Designing a minibinder against the deamidase CheD

How can one small protein fit a surface that mixes greasy side chains, exposed backbone and positive charge? That is the problem posed by this site on CheD, a probable chemoreceptor glutamine deamidase from Acidobacteriota. The site consists largely of loops, whose nonpolar groups invite burial and whose polar groups need partners if they lose their water. All structures and binding effects described here come from calculation, and none from measurement.

Target sequence: MSLTLTQEKESYMNFKRKTQSFNPAVLPMEYLPRIAYASDDKHARHYLIPGKIFAAAQPFAISTIVGSSVALCLWDSDHGIGGANHFMLPAGPEESENATRYANVANPTLLRRMLDLGARLNTLGARIFGGSLPAVTFGNTGDSVGDRNVQVVTAFLQTNGIRLLQSEVGGTHGRKLVFHTDDGHAWWEQL

Starting binder, 65 residues: FVDKLYLLYDFIESFGYLNDPDKYSEDEVRKILKKKFKGLSDKEIDLFVFFFKNRKILDEFLEKF

Structure prediction before any mutation:
């Protein structure tokens, strides 16, 4: 398969740097997937692929794109540690290939990585993004994977006593987001 | 374009969780994808249909980004 099928990929959308006096806390989200913060002196960039998990004690800008999937972002305010997952389905076999695409694996795994880096449960805060509904009807049920994903992550946070600081869930559109592991700030936009 | 590929991957996973994708013809898949992903060219829709039917290939493709 030739890479020419990717010539419209984000990397060809040359992002013009409009960087004079720009406040990094208000970065325009439309530039995230390809160009975001490549020149940011404070934050290394990490592009979080669906089904993966990333956590760091160094300053990272984690970017990802969610639809009915959910990104759980955890931040320890006392230790400056942050991480995120991007789970796609509410439950699945723990022994399967790429099991971190399931919430029942991804959420405990993210928490374990945060704790291994030195985070504490009582200083963790969470932000969640995603859980959008499909724009088209398929199948005979009213079931929504997006709603189920939100339900399972919310229950996970409640069970572990983790404070929910921000919830941008539901709707019918995808979201692009950036999350900073050190200060816990997040930005998002509708796709 | 890449943003939509991540949303396609997400859609394939959620669709397969609730439905049997093998019960849908290529024409049915094309109609579904056109409704889900507005503004794609015919060639882009062809690529999306291909990835819908070959999600392992899409997974490998996205891991390169």
């Amino acid at each position: 398969m030739s890479l020419t099928l990717t010539q419209e990929k984000e990397s060809y959308m040359n992002f013009k740097r409009k960087t004079q006096s720009f406040n990094p806390a208000v970065l325009p989200m439309e530039y995230l997937p390809r160009i975001a913060y490549a020149s940011d002196d404070k934050h290394a960039r990490h592009y979080l692929i669906p089904g993966k998990i990333f956590a760091a004690a160094q300053p990272f800008a984690i970017s990802t794109i969610v639809g009915s999937s959910v990104a759980l972002c955890l931040w320890d305010s006392d230790h400056g540690i942050g991480g995120a997952n991007h789970f796609m389905l509410p439950a699945g076999p723990e022994e399967s290939e790429n099991a971190t695409r399931y919430a029942n694996v991804a959420n405990p795994t993210l928490l374990r990585r945060m704790l291994d880096l030195g985070a504490r449960l009582n200083t963790l805060g969470a932000r969640i993004f995603g859980g959008s509904l499909p724009a088209v009807t398929f199948g005979n049920t009213g079931d929504s994977v997006g709603d189920r994903n939100v339900q399972v992550v919310t229950a996970f946070l409640q069970t572990n006593g983790i404070r929910l600081l921000q919830s941008e869930v539901g709707g019918t559109h995808g979201r692009k987001l950036v999350f900073h592991t050190d200060d816990g700030h997040a930005w998002w936009e509708q796709l | 374009f890449v943003d939509k590929l991540y949303l396609l991957y997400d859609f394939i996973e959620s669709f397969g969780y609730l439905n049997d994708p093998d019960k849908y013809s290529e024409d049915e898949v094309r109609k579904i994808l056109k409704k889900k992903f507005k503004g794609l060219s015919d060639k882009e829709i062809d690529l999306f249909v291909f990835f819908f039917k070959n999600r392992k290939i899409l997974d490998e493709f996205l891991e390169k980004f």

The binder begins with its first helix lying across the site, with further contacts from the second and fourth helices. Each variant is made from the working design, the best so far, and compared with it. Target residues are labelled as such, and all others belong to the binder.

1. What does L47F do in the third helix, where the leucine has no regular contact with the target? Result: The substitution is predicted to be neutral and is not kept. F47 reaches target F22, while the binder repositions and L7 loses target G174. The gain and loss may offset each other.

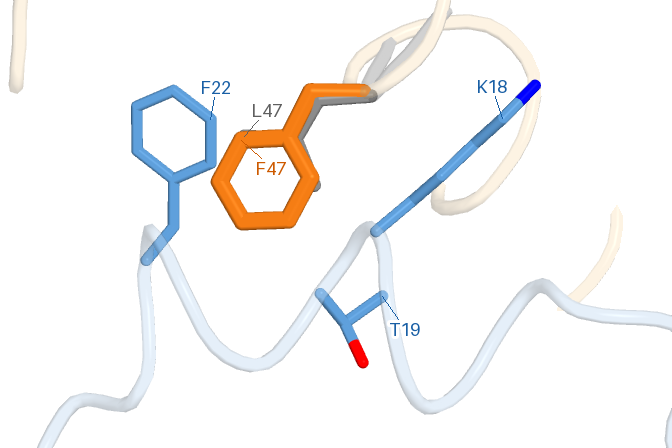
Close-up of L47F with target K18, T19 and F22; in the close-ups, old side chains are gray, new ones orange and target residues blue. In every panel, a dashed line is a polar contact in that particular model; the text counts only contacts that most of the models share.

2. What follows from F65M at the binder's tail, where the phenylalanine only grazes target Y47? Result: The modelled interaction gets stronger, and this becomes the working design. The flexible methionine finds no lasting partner on the target, so the contacts do not explain the gain.

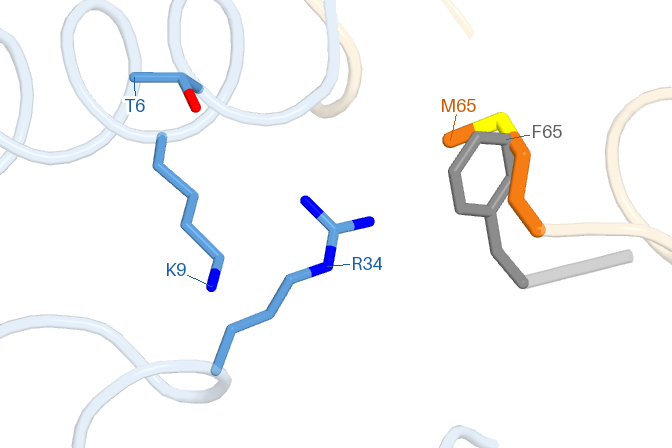
Close-up of F65M with target T6, K9 and R34.

3. How do Y9F and K36Q fare together? Y9, in the first helix, rests on target P50 and M88, while K36, in the second, brushes target P134 and A135. Result: The calculation favors the pair, and both are carried forward. F9 keeps the same nonpolar partners without the hydroxyl, and Q36 hydrogen-bonds to the backbone of target A135. In an adjusted pose, Y17 bonds to the backbone of target A91 and N19 meets target F138. The new hydrogen bonds may help, but neither substitution can be credited alone.

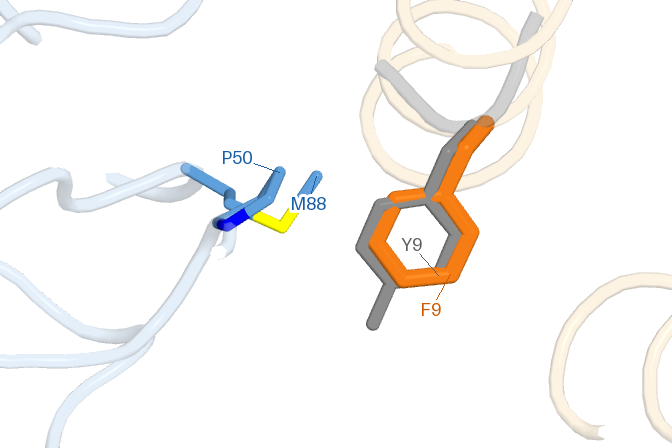
Close-up of Y9F with target P50 and M88.

4. What happens with Y6E and D10P in the first helix? Y6 lies against target Y47, P50 and I65. D10 sits against target G67 and hydrogen-bonds to the backbone and side chains of target S68 and S69. Result: The pair is predicted to be severely deleterious and is dropped. No reliable placement of the binder emerges. Glutamate probably suits the nonpolar patch poorly, while proline removes the carboxylate and tends to break helices. Either could be enough.

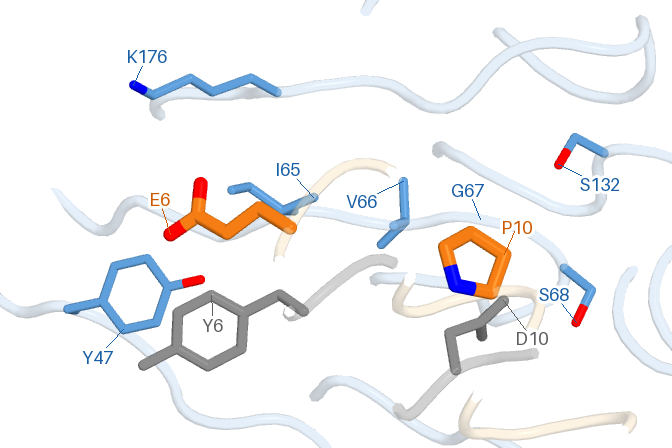
Close-up of Y6E and D10P with target Y47, I65, G67 and S68.

5. What is the combined effect of D3V, S14T, F15W and Y17Q along the first helix? D3 touches target I65 and L191 and forms a salt bridge with target K176. S14 meets target V145, and F15 meets target F138. Y17 covers target L89, P90 and V145 and bonds to the backbone of target A91. Result: The calculation strongly disfavors this set, which is discarded. The binding mode becomes uncertain. Losing a charge pair, losing a ring and crowding the interface are all possible causes.

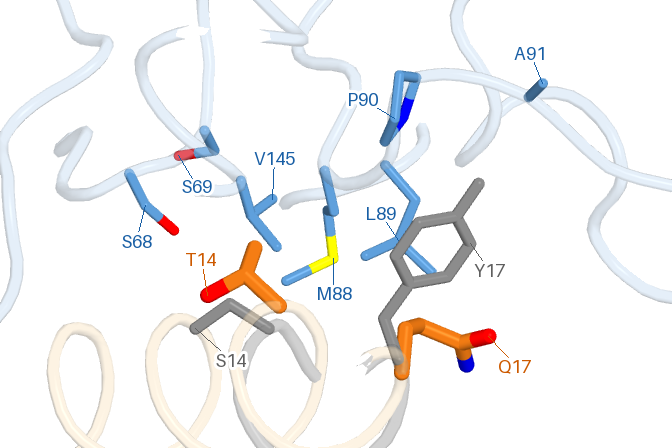
Close-up of S14T and Y17Q with target L89, P90, A91 and V145.

6. How does the design respond to F15I alone, at the contact between F15 and target F138? Result: The substitution is predicted to weaken binding greatly and is not kept. The calculation cannot settle on a complex. Isoleucine is also hydrophobic, so the position probably depends on the reach or flat shape of the ring.

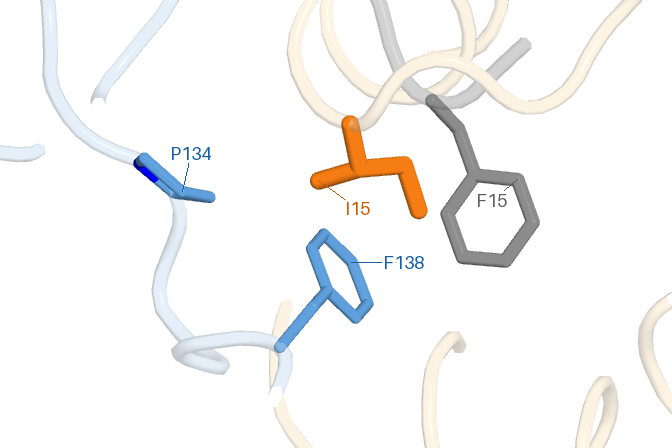
Close-up of F15I with target P134 and F138.

7. What does L7N do where the first-helix leucine nestles among target I65, G174 and L191? Result: The modelled interaction gets much weaker, and leucine stays. The variant has no dependable pose. Asparagine is not far from leucine in size, but its polar amide is probably costly to bury in these greasy surroundings.

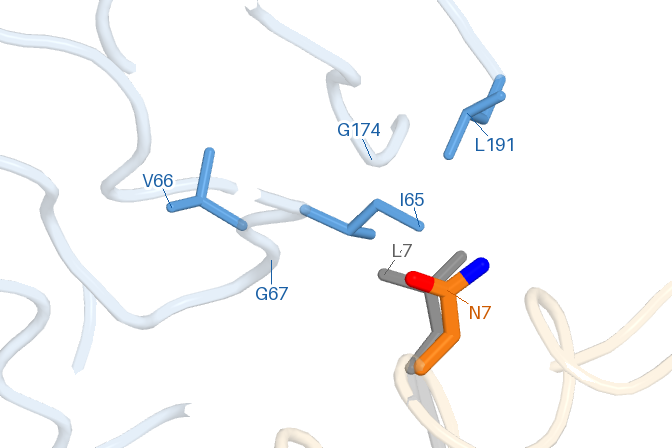
Close-up of L7N with target I65, G174 and L191.

8. What comes of N19S in the loop after the first helix, where the asparagine leans on target F138? Result: It is predicted to be harmless but no improvement, so the working design stands. The shorter serine only skims target F138, and I32 picks up target V136. This loop contact seems dispensable.

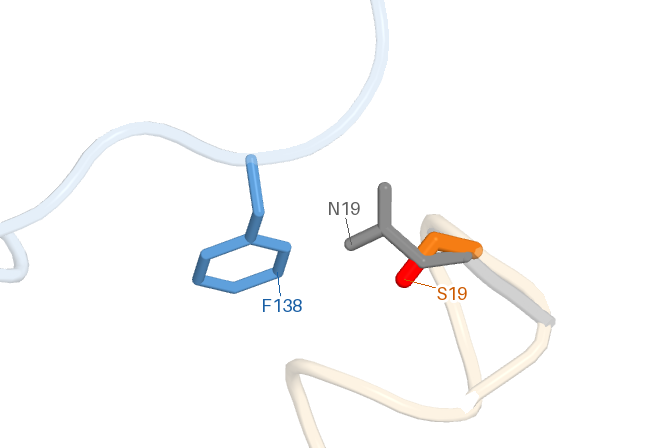
Close-up of N19S with target F138.

9. What does Q36D do at the glutamine that hydrogen-bonds to the backbone of target A135? Result: It is predicted to be very harmful and is set aside. No trustworthy complex is found. Aspartate is shorter, negative and normally unable to donate a hydrogen bond, so it may be a poor partner for this backbone. Lysine and glutamine, both compatible with a bound pose, are longer and can donate.

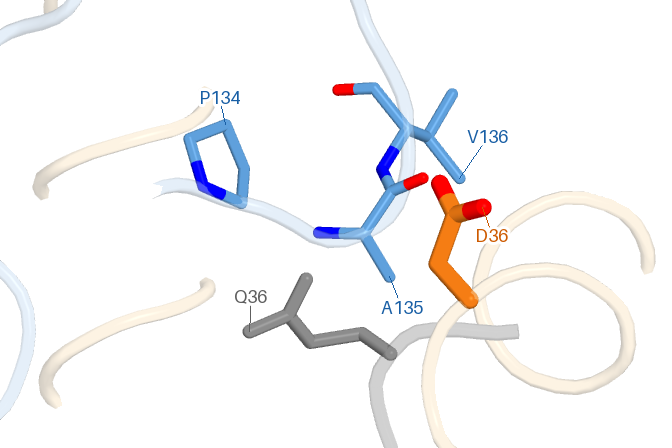
Close-up of Q36D with target P134, A135 and V136.

10. How do F9R, E13F, N19R and K35V act together? F9 touches target P50 and M88, E13 also touches target M88, N19 meets target F138, and K35 lies on target V136. Result: The set is predicted to weaken binding and is not adopted. R9 keeps only target P50, F13 meets target M88 and R101, R19 stays on target F138, and V35 spans target A135 and V136. As the binder moves, I32 gains target V136, but F11 leaves target F138 and Y17 loses its bond to target A91. Those losses may outweigh the additions, though no single substitution can be blamed.

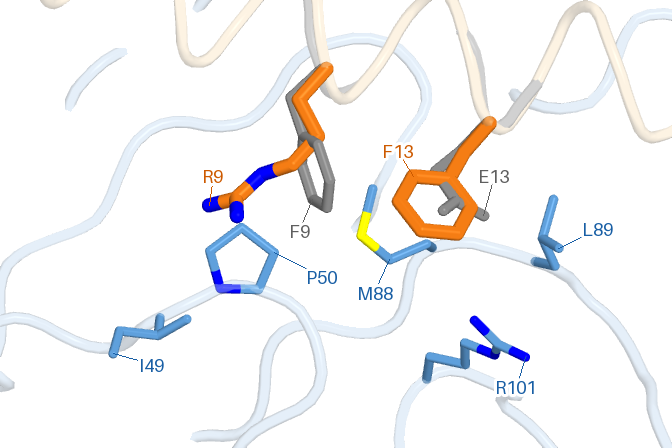
Close-up of F9R and E13F with target P50, M88 and R101.

11. What happens with L18E at the end of the first helix, where the leucine rests on target V145? Result: The substitution is predicted to be beneficial and joins the working design. E18 retains target V145 and adds a hydrogen bond to target N140 and a salt bridge to target R148, while Y17 slips off target V145. Glutamate plausibly suits this spot because its carbon stem can cover the valine while its tip reaches polar neighbors.

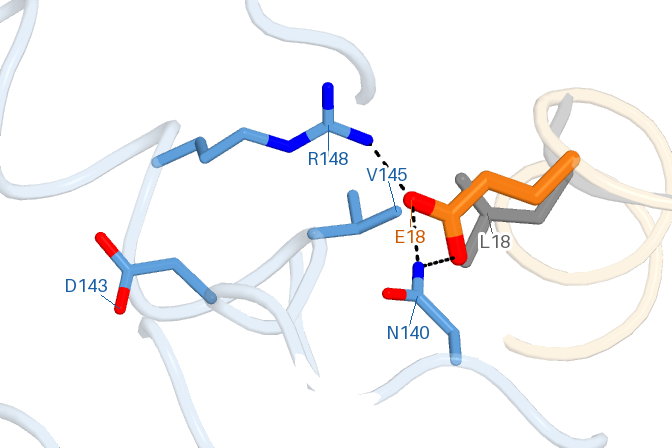
Close-up of L18E with target N140, V145 and R148.

12. What do L47I and F61N do in the third and fourth helices, where neither original residue holds on to the target? Result: The calculation disfavors the pair, and it is dropped. The binder sits differently, yet neither new residue engages the target. Altered packing within the binder is possible, but the contacts offer no explanation.

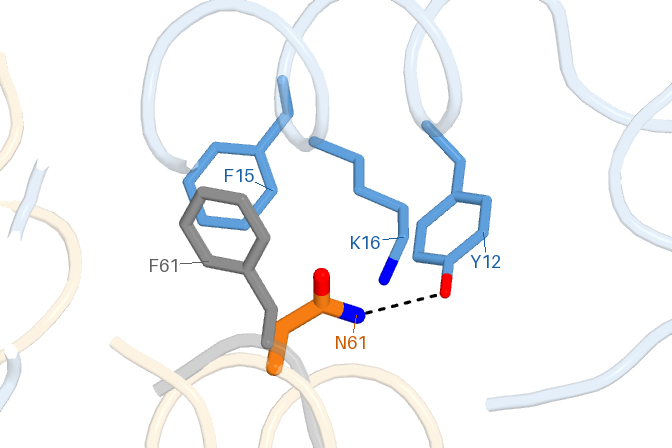
Close-up of F61N with target Y12, F15 and K16.

13. How do Y17H and E60D fare? Y17 lies on target L89 and P90 and bonds to the backbone of target A91, whereas E60, in the fourth helix, has no consistent target partner. Result: The modelled interaction gets weaker, so neither is kept. H17 retains only target L89, D60 stays unengaged, and E18 loses its bond to target N140 as the pose changes. Histidine's shorter reach is a likely cause, although it is not tested alone.

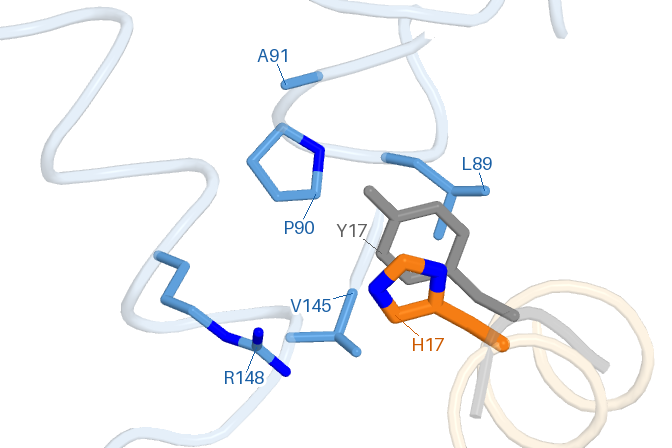
Close-up of Y17H with target L89, P90 and A91.

14. What is the effect of V2I, G16S, D59L and F61N? V2 lightly touches target Y31, while G16, D59 and F61 make no regular target contact. Result: The set is predicted to strengthen binding, and all four enter the working design. The binder resettles, L59 grazes target I49 and N98, and E63 comes to rest on target I49. I2, S16 and N61 have no lasting target partners. Better seating of the fourth helix may contribute, as may replacing a flexible glycine in the first. F61N also appears in the disfavored variant 12, so its own effect is unresolved.

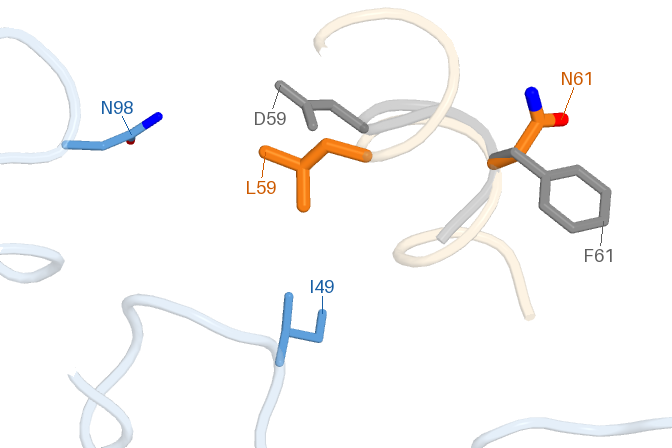
Close-up of D59L and F61N with target I49 and N98.

15. What follows from E13R and Y17D? E13 touches target M88 and here forms a salt bridge with target R101. Y17 still engages target L89, P90 and A91. Result: The pair is strongly disfavored by the calculation and goes no further. The binder cannot be placed with confidence. Arginine would face a like charge, and aspartate would replace a broad ring with a small charged group, so both may contribute.

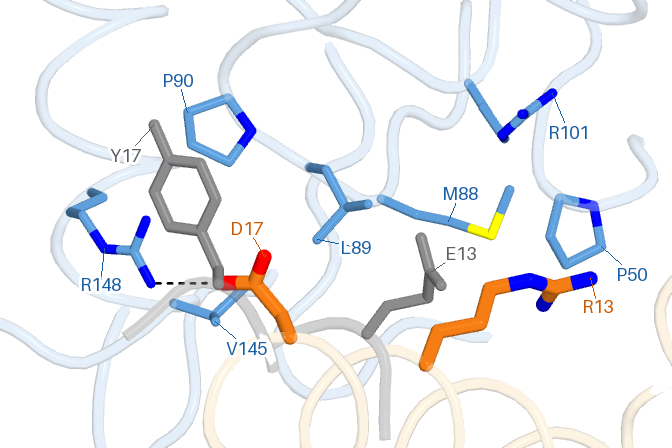
Close-up of E13R and Y17D with target M88, L89, P90 and R101.

16. What does F11L do at the first helix's other phenylalanine against target F138? Result: It is predicted to be highly deleterious, and phenylalanine stays. L11 still touches target F138, but the binder shifts. D10 loses target M88 and its bond to the backbone of target G67, while I2 meets target Y31, and L5 and F51 meet target F15. The ring may seat the helix so that D10 fits its loop.

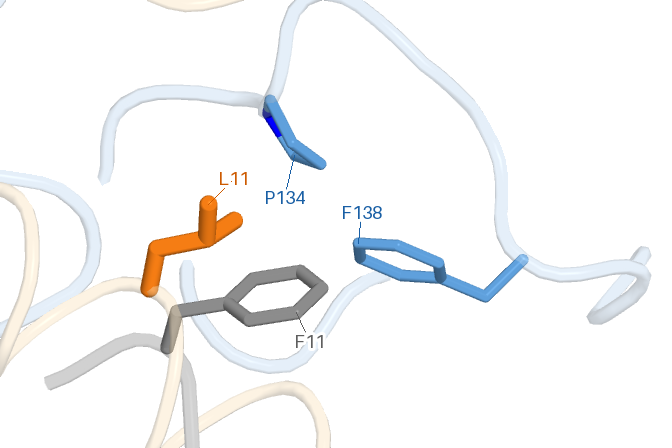
Close-up of F11L with target P134 and F138.

17. How does M65I fare at the tail, where the methionine has no settled contact? Result: The modelled interaction is about as strong as before, and methionine is retained. I65 reaches target L27 in a changed pose, but this peripheral contact appears to add little.

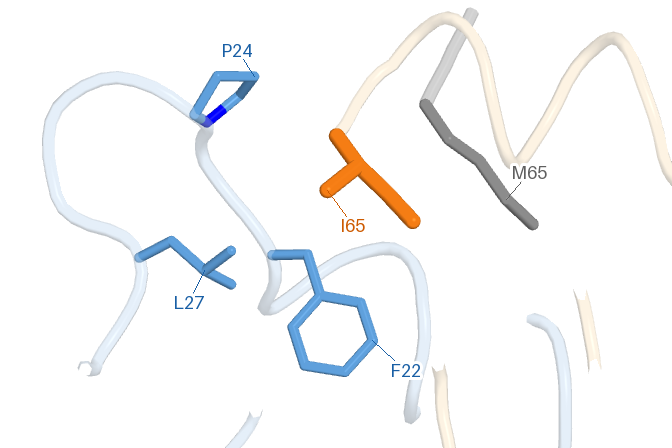
Close-up of M65I with target F22, P24 and L27.

18. What happens with the reversal E18L, given that E18 touches target V145, hydrogen-bonds to target N140 and pairs with target R148? Result: It is predicted to be neutral, and the working design keeps glutamate. The binder moves, and L18 contacts only target V145. The advantage seen in variant 11 may therefore depend on the rest of the binder, and the salt bridge does not appear essential.

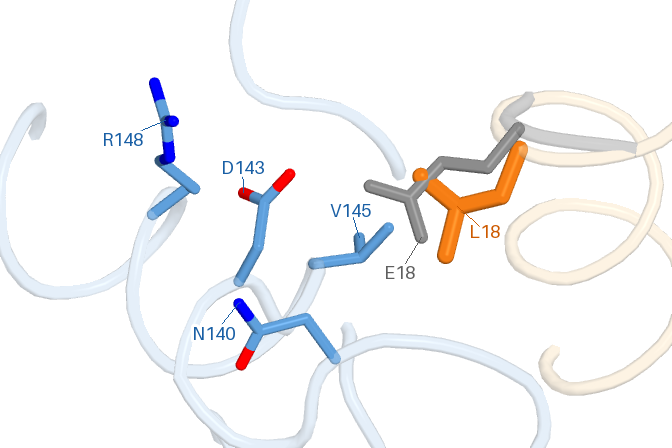
Close-up of E18L with target N140, V145 and R148.

The best design overall is variant 14, which carries V2I, Y9F, G16S, L18E, K36Q, D59L, F61N and F65M. It has a confidently modelled interface and is predicted to bind far better than the starting design.

Final binder: FIDKLYLLFDFIESFSYENDPDKYSEDEVRKILKKQFKGLSDKEIDLFVFFFKNRKILLENLEKM

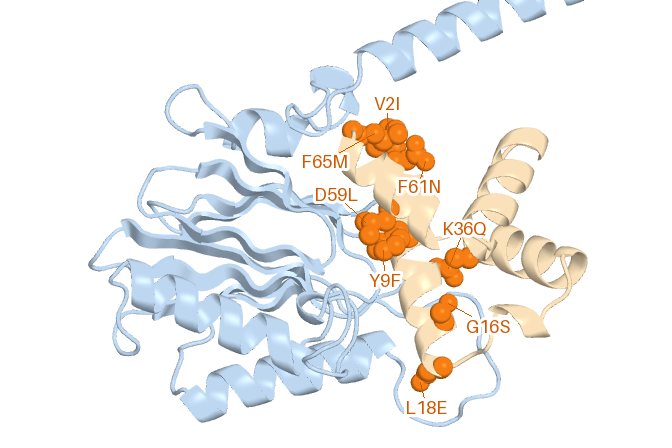
The final complex, with the target in pale blue, the binder in pale orange and side chains that differ from the start as orange spheres.

What does this target want from a binder? The predictions favor an interface carried by the first helix. Single substitutions give the clearest guidance: a nonpolar leucine at 7 against target I65 and L191, phenylalanine rings at 11 and 15 against target F138, and, in the second helix, a side chain such as glutamine at 36 that can reach the backbone of target A135.

With less certainty, because these positions change only in combination, the predictions favor aromatic residues at 6 and 9 around target P50, aspartate at 10 for the target loop from G67 to S69, and tyrosine at 17 over target L89 to A91. Acids at 3 and 13 complement target K176 and R101. Position 18 accepts glutamate or leucine, and positions 19, 47 and 65 allow some variation.

The calculations argue against a polar amide at 7, aliphatic replacements for the rings at 11 and 15, and a short acid at 36. They also suggest avoiding proline within the first helix, a positive charge facing target R101, and added peripheral contacts that come at the expense of central ones.